A glutamate on a helix of general odorant-binding protein 19a-like, from Acalyptratae flies, stood out in the site studied here: both CDR1 and CDR2 of the starting nanobody converged on it. All structures and outcomes described are computed predictions, and none was measured in an experiment.

Target sequence: DLYTFIFSFPEVADGIKLGNIPDTKDVKCYINCVLEMMQTMKKGKFLLESSLKQIDLLMPDDYKDDYRAGLQTCKDAVNGIKNNCDAAYALLICIRGEIKRFIFP

Starting nanobody: EVQLQASGGGLVQAGGSLRLSCAASRSLFELRYMGWYRQAPGKQRELVASITSKGGTYYPDSVKGRFAISRDNAENTVYLQMNSLKPEDTAVYYCNTRDRDGESFWGQGTQVTVSS

Predicted complex (target, then binder):
Amino acid sequence: DLYTFIFSFPEVADGIKLGNIPDTKDVKCYINCVLEMMQTMKKGKFLLESSLKQIDLLMPDDYKDDYRAGLQTCKDAVNGIKNNCDAAYALLICIRGEIKRFIFP
Amino acid sequence: EVQLQASGGGLVQAGGSLRLSCAASRSLFELRYMGWYRQAPGKQRELVASITSKGGTYYPDSVKGRFAISRDNAENTVYLQMNSLKPEDTAVYYCNTRDRDGESFWGQGTQVTVSS
Repeated sequence: DLYTFIFSFPEVADGIKLGNIPDTKDVKCYINCVLEMMQTMKKGKFLLESSLKQIDLLMPDDYKDDYRAGLQTCKDAVNGIKNNCDAAYALLICIRGEIKRFIFP
Repeated sequence: EVQLQASGGGLVQAGGSLRLSCAASRSLFELRYMGWYRQAPGKQRELVASITSKGGTYYPDSVKGRFAISRDNAENTVYLQMNSLKPEDTAVYYCNTRDRDGESFWGQGTQVTVSS
């Protein structure tokens, strides 16, 4: 229904931008959808090389080293995770924790 | 060269608890992301817990609520508290980390055996 949709979605999305990432199925799958649109993930796999290229092309210079190091540190965060939404969640948790100036999306 | 030392495994009855530890050599500046994995005979390694530099954690559903990962920065050590152990938790447990350049480091592994 309309009330549940409006209330749940805007607050969850705003919280994630601020680094509040709830451990729920809806949030995990939202994250997967965003990361796939960003070409960071596809079918549960972390597209590290694509992500590194995007950082080099799109990020301000003073963010690049921080992001590159964090992404490389988190390369294995998705290994052994079969569910795509769980894998996306695990990756985002890792990069939030390893990138000093993390911004999502 | 970095070495990870995983310890704390052993034999325990179902329902019991074990605490694993993984220590890194002090030649590393700082332990960053750390993952605990397990591998049962004939199966592939699977992630069972991870912790980041800022303390964020992840657990798959199979162990969520039963396993707890923590870190002690003063000892440069990461711990895995395993409670309510089940026979299907029987495996060799390994710790893993990566540095800023993406180089991977694995511990030797510690056997955990849960009897029914």

Residues are numbered sequentially along each chain, without an antibody scheme. The glutamate, target E98, met binder R32, Y33, T52 and S53, while CDR3 lay along target residues D65 to D76. Each design was made from the best one so far, called the reference, and compared with it.

## Design 1: R100D

R100D, in CDR3, ranked far lower than the starting nanobody. The arginine had formed a salt bridge with target D65 and rested against target A69. The variant could not be placed reliably, but an aspartate would presumably have turned attraction to D65 into repulsion.

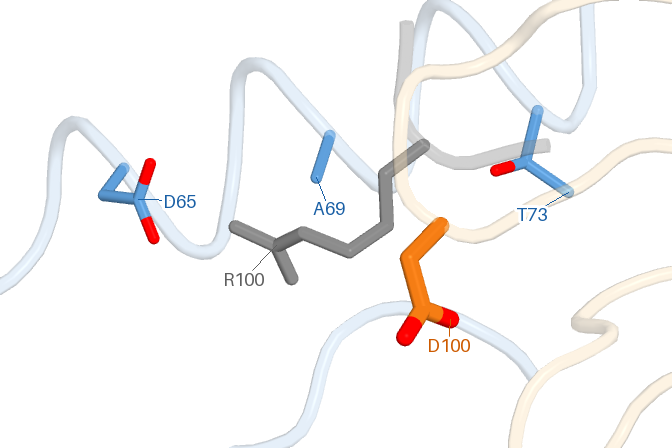
R100D overlaid on the reference pose, with the old side chain gray, the new one orange and target D65, A69 and T73 blue. Dashes in these pictures mark polar contacts in a single prediction; the text goes by what most predictions agree on, which may be fewer bonds.

## Design 2: Y33Q, R98K and D101W

Together, Y33Q, R98K and D101W were strongly disfavored by the calculation. In CDR1, Y33 had packed against target A77, C94 and E98; in CDR3, R98 had paired with target D76 and D101 had grazed target Q72. No trustworthy pose emerged. Losing the tyrosine ring was a plausible cause, though not an isolated one.

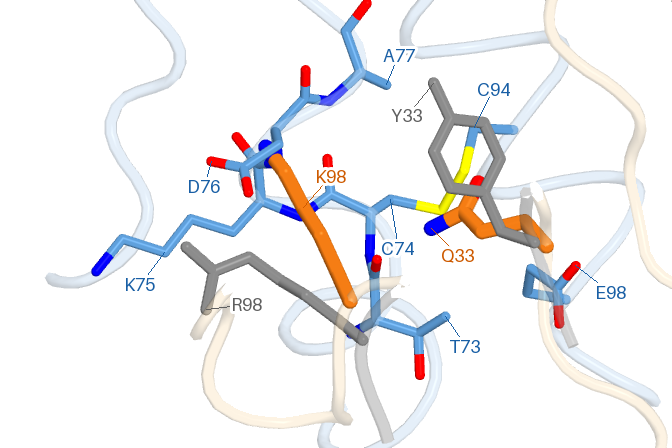
Y33Q and R98K overlaid on the reference pose, near target D76, A77, C94 and E98.

## Design 3: R98K

On its own, R98K ranked higher and became the reference. The lysine kept the salt bridge to target D76 and the packing on T73, but no longer pressed against target K75, which probably eased repulsion between positive charges. Binder K54 also gained a hydrogen bond from its backbone to that of target G97.

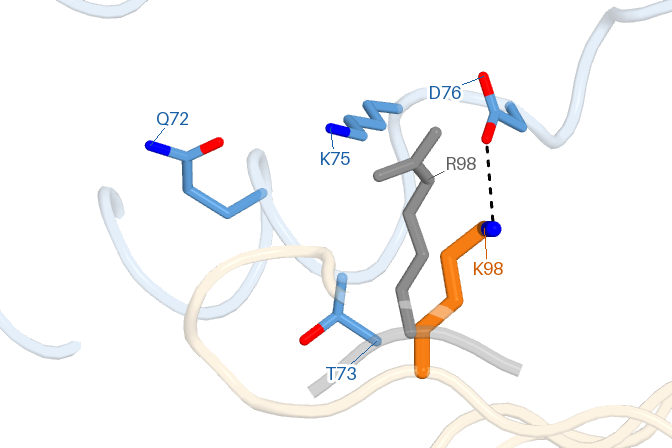
R98K beside target Q72, T73, K75 and D76.

## Design 4: K54R

The CDR2 change K54R was predicted to diminish binding. Like lysine, arginine hydrogen-bonded to the backbone of target R96, I99 and K100 and lay against G97. However, the backbone-to-backbone bond with G97 disappeared, which may have been the cost in this setting.

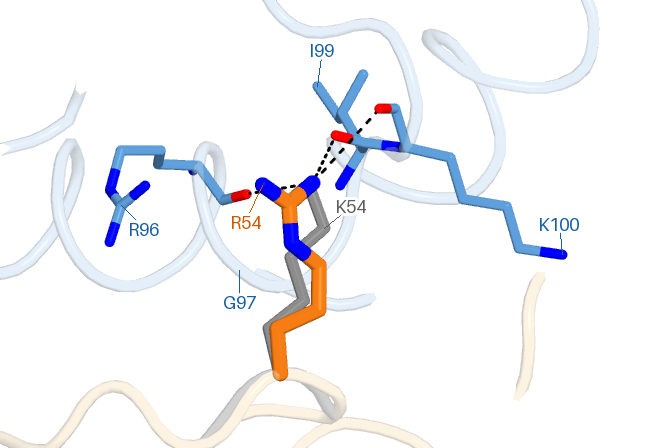
K54R beside target R96, G97, I99 and K100.

## Design 5: R32H

R32H, in CDR1, underperformed badly in silico. The arginine had leaned on target T73 and formed a salt bridge with target E98. Histidine is shorter and mostly uncharged, so it probably could not keep that pairing, although the pose was too uncertain to show this.

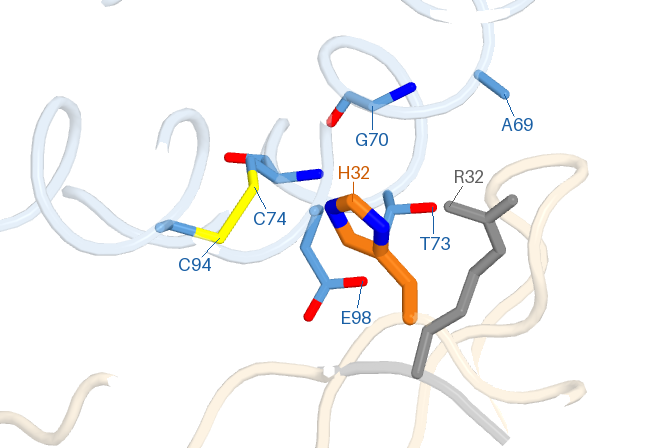
R32H overlaid on the reference pose, with target residues including T73, C94 and E98.

## Design 6: S104H

Predicted binding was sharply reduced by S104H. This CDR3 serine had only brushed target D76, and the variant had no dependable pose. A bulky ring may have been hard to accommodate, but the contacts did not explain so large a drop.

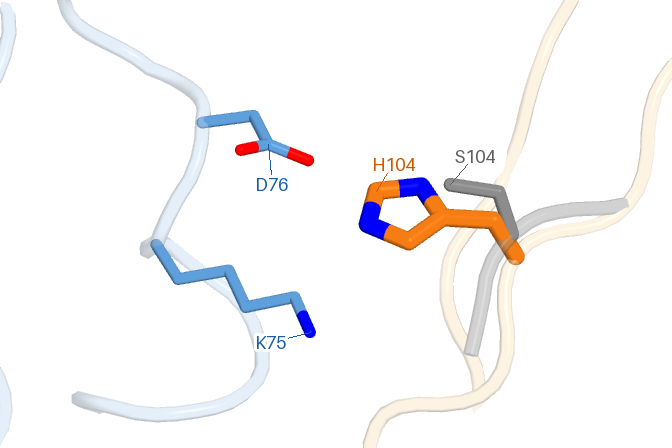
S104H overlaid on the reference pose, near target K75 and D76.

## Design 7: K98G

K98G outperformed the reference in silico and was carried forward. Glycine gave up the salt bridge to target D76 and scarcely reached T73, while CDR2 lost some contact with target G97 and E98.

The gains came in the framework. Binder Y37 hydrogen-bonded to the backbone of target D76, and binder L47 paired its backbone with that of target G80 and packed against I81. Binder D61 also no longer sat close to the like-charged target D86. Removing the long side chain may have let the nanobody settle differently on the site.

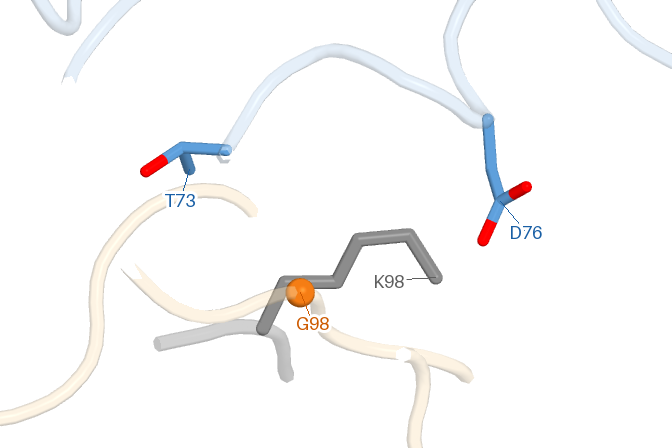
K98G beside target T73 and D76.

## Design 8: G102S

The calculation heavily disfavored G102S, in CDR3. The glycine backbone had hydrogen-bonded to target Q72 and K75. Serine made no lasting contact, and binder D99 lost its backbone bond to target T73 as well. Glycine can adopt backbone angles that strain other residues, and this loop may have needed that freedom.

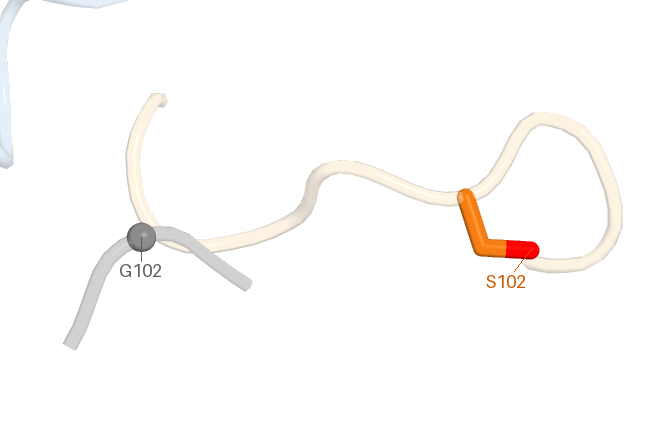
G102S with the earlier binder overlaid on the new pose and no target residue near enough to draw.

## Design 9: K54R, D99N and D101Y

Combining K54R, D99N and D101Y was predicted to boost binding, and this design became the reference. Binder R54 kept the lysine's contacts and added packing on target K100 and a hydrogen bond to its backbone. Binder N99 lost the backbone bond to target T73, while Y101, like the aspartate before it, only skimmed target Q72.

No single change could be credited. K54R had ranked lower alone, but the G97 backbone bond it lost then was already absent here, so its effect may have depended on context. Removing negative charge from CDR3 near the target's acidic residues may also have helped.

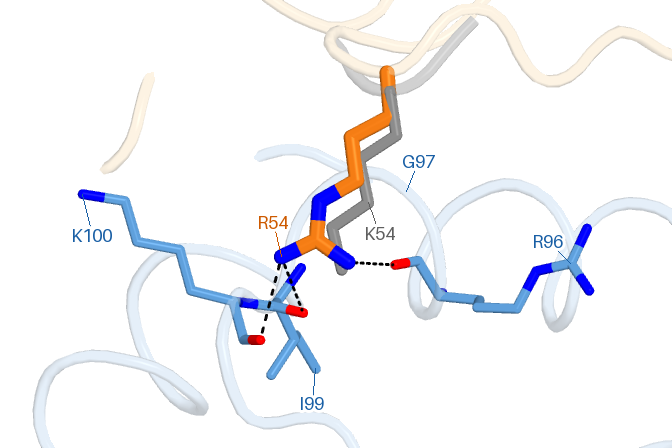
K54R with target R96, G97, I99 and K100.

## Design 10: Y33W, M34S and R100K

Y33W, M34S and R100K left predicted binding essentially unchanged and were not kept. Tryptophan preserved the tyrosine's contacts and also reached target D76, while binder position 34 made no stable contact either way. The new lysine stayed against target A69 but lacked the D65 salt bridge. Binder R54 let go of target K100, and binder G102 lost its bond to target Q72. Gains and losses may have cancelled.

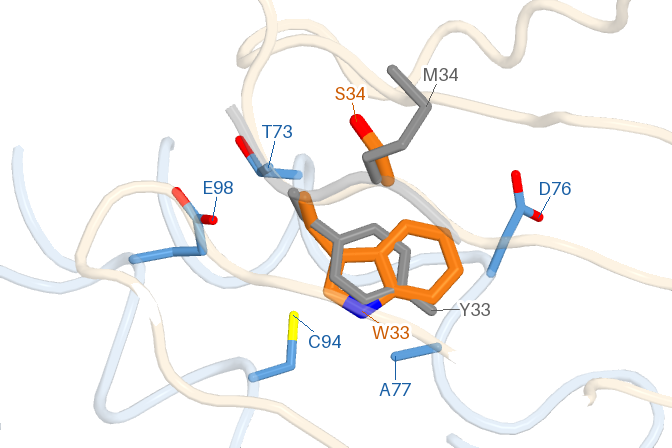
Y33W and M34S with target T73, D76, A77, C94 and E98.

## Design 11: G56L

G56L, in CDR2, ranked about level with the reference, which stayed in place. Where glycine had hardly met target I93, leucine packed against target R96 and G97. Binder S53 gained a bond to the G97 backbone, but binder R54 now sat near the positive target R96, possibly offsetting the added contact.

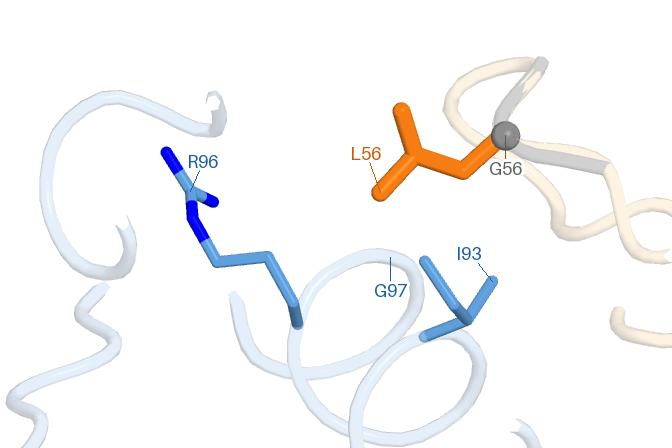
G56L beside target I93, R96 and G97.

## Design 12: G98V

The calculation neither favored nor disfavored G98V, so glycine remained. Valine packed against target T73, K75 and D76, and binder R32 regained its salt bridge with target E98. In exchange, binder Y33 lost its packing on E98 and binder G102 its bond to target Q72. Filling the space seemed merely to redistribute contacts.

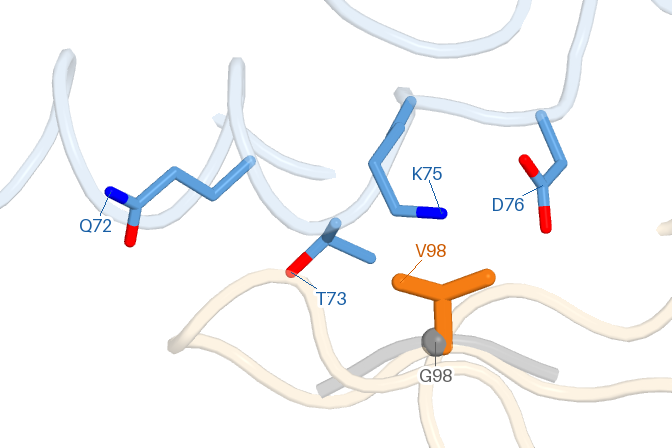
G98V beside target Q72, T73, K75 and D76.

## Design 13: Y33I, S53D and Y101I

The design carrying Y33I, S53D and Y101I ranked far lower. Binder Y33 and S53 had both hydrogen-bonded to target E98, whereas Y101 had been peripheral. Without a reliable pose, the cause could only be inferred: the aromatic ring at position 33 was gone, and an acid at position 53 would have faced the glutamate.

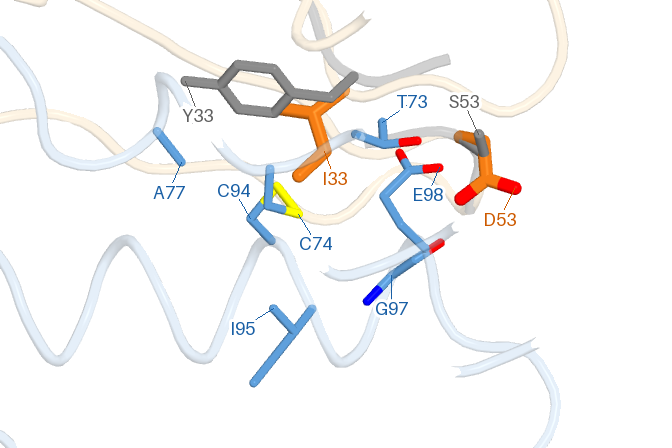
Y33I and S53D overlaid on the reference pose, near target A77, C94, G97 and E98.

## Design 14: N99L

With N99L, predicted binding was reduced. Asparagine had only lightly touched target Q72 and T73, and leucine restored a backbone bond to T73. The likely cost lay elsewhere: binder Y33 lost its packing on target E98, and binder N96 and G102 lost hydrogen bonds to target D76 and Q72, respectively.

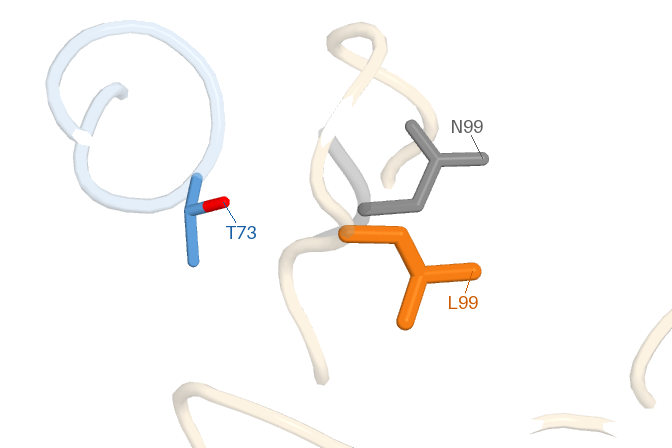
N99L beside target T73.

## Design 15: G102K

G102K underperformed the reference in silico. The backbone bonds to target Q72 and K75 gave way to a glancing contact with K75. The framework contacts also shifted, with binder L47 leaving target G80 and I81 for N79. This was consistent with a loop shape that depended on glycine.

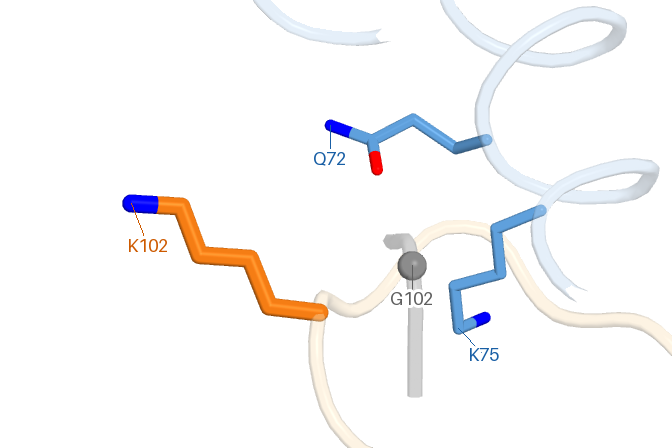
G102K beside target Q72 and K75.

## Design 16: G102Y

G102Y was disfavored by the calculation. The ring lay against target K75, and binder R32 recovered its salt bridge to target E98. However, the glycine's backbone bonds were lost, as was the bond from binder N96 to target D76. Small, charged and aromatic replacements had all ranked lower, suggesting that the backbone mattered most here.

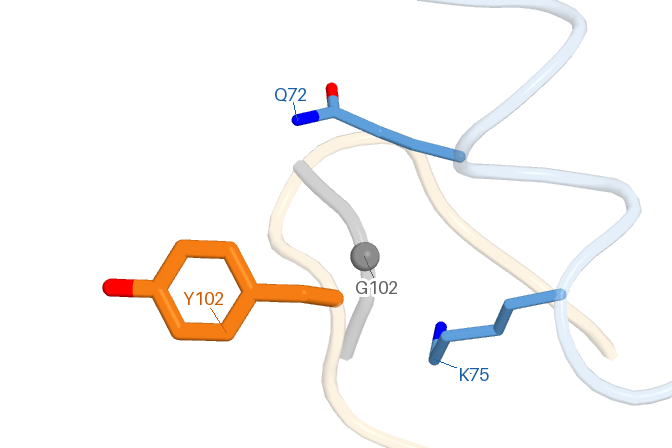
G102Y beside target Q72 and K75.

## Design 17: G56N, R100E and Y101D

G56N, R100E and Y101D were together predicted to diminish binding. Binder positions 56 and 101 stayed at the margin of the interface. Binder E100 still rested on target A69 but could not form the salt bridge with D65. That charge reversal was the likeliest cause, given design 1, although the other changes may have contributed.

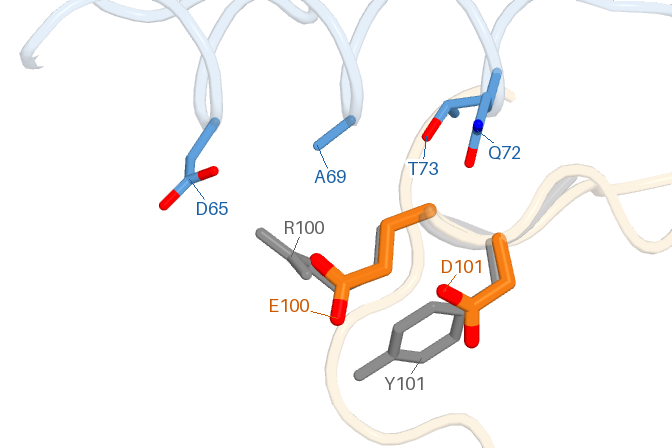
R100E and Y101D with target D65, A69, Q72 and T73.

## The resulting nanobody

Design 9 was the best overall. It carried K54R, R98G (by way of lysine), D99N and D101Y, ranked far higher than the start and had a confidently predicted interface.

Final sequence: EVQLQASGGGLVQAGGSLRLSCAASRSLFELRYMGWYRQAPGKQRELVASITSRGGTYYPDSVKGRFAISRDNAENTVYLQMNSLKPEDTAVYYCNTGNRYGESFWGQGTQVTVSS

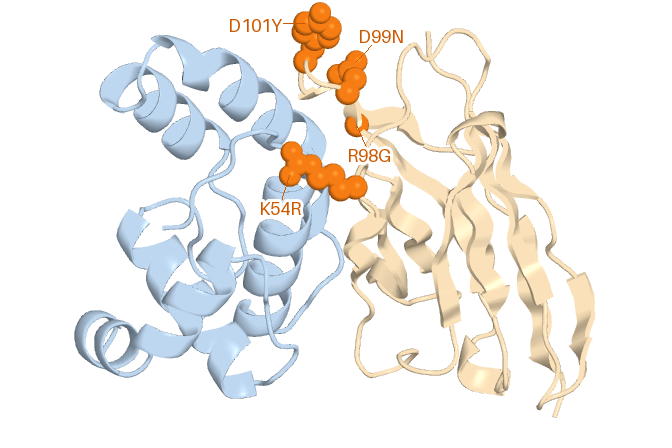
The whole final complex, with the target pale blue, the binder pale orange and side chains that differ from the start as orange spheres.

Around target E98, the predictions favored an aromatic residue at binder position 33, a neutral hydrogen-bonding serine at 53 and arginine over histidine at 32, with a basic residue at 54 to meet the nearby target backbone. Binder Y37, L47 and Y58 extended the interface toward target N79, G80, I81 and Y89, and binder K64 paired with target D23, though none of these was varied.

In CDR3, the predictions favored a positive side chain at 100, with arginine reaching target D65, and a small uncharged residue, glycine or valine, at 98. They preferred asparagine to leucine at 99, glycine at 102, and serine to histidine at 104, which joined binder N96 in bonding to target D76. They argued against acids facing target D65 and, less certainly, E98, against a long positive side chain crowding target K75, and against giving up the backbone hydrogen bonds of binder G102 for side-chain contact.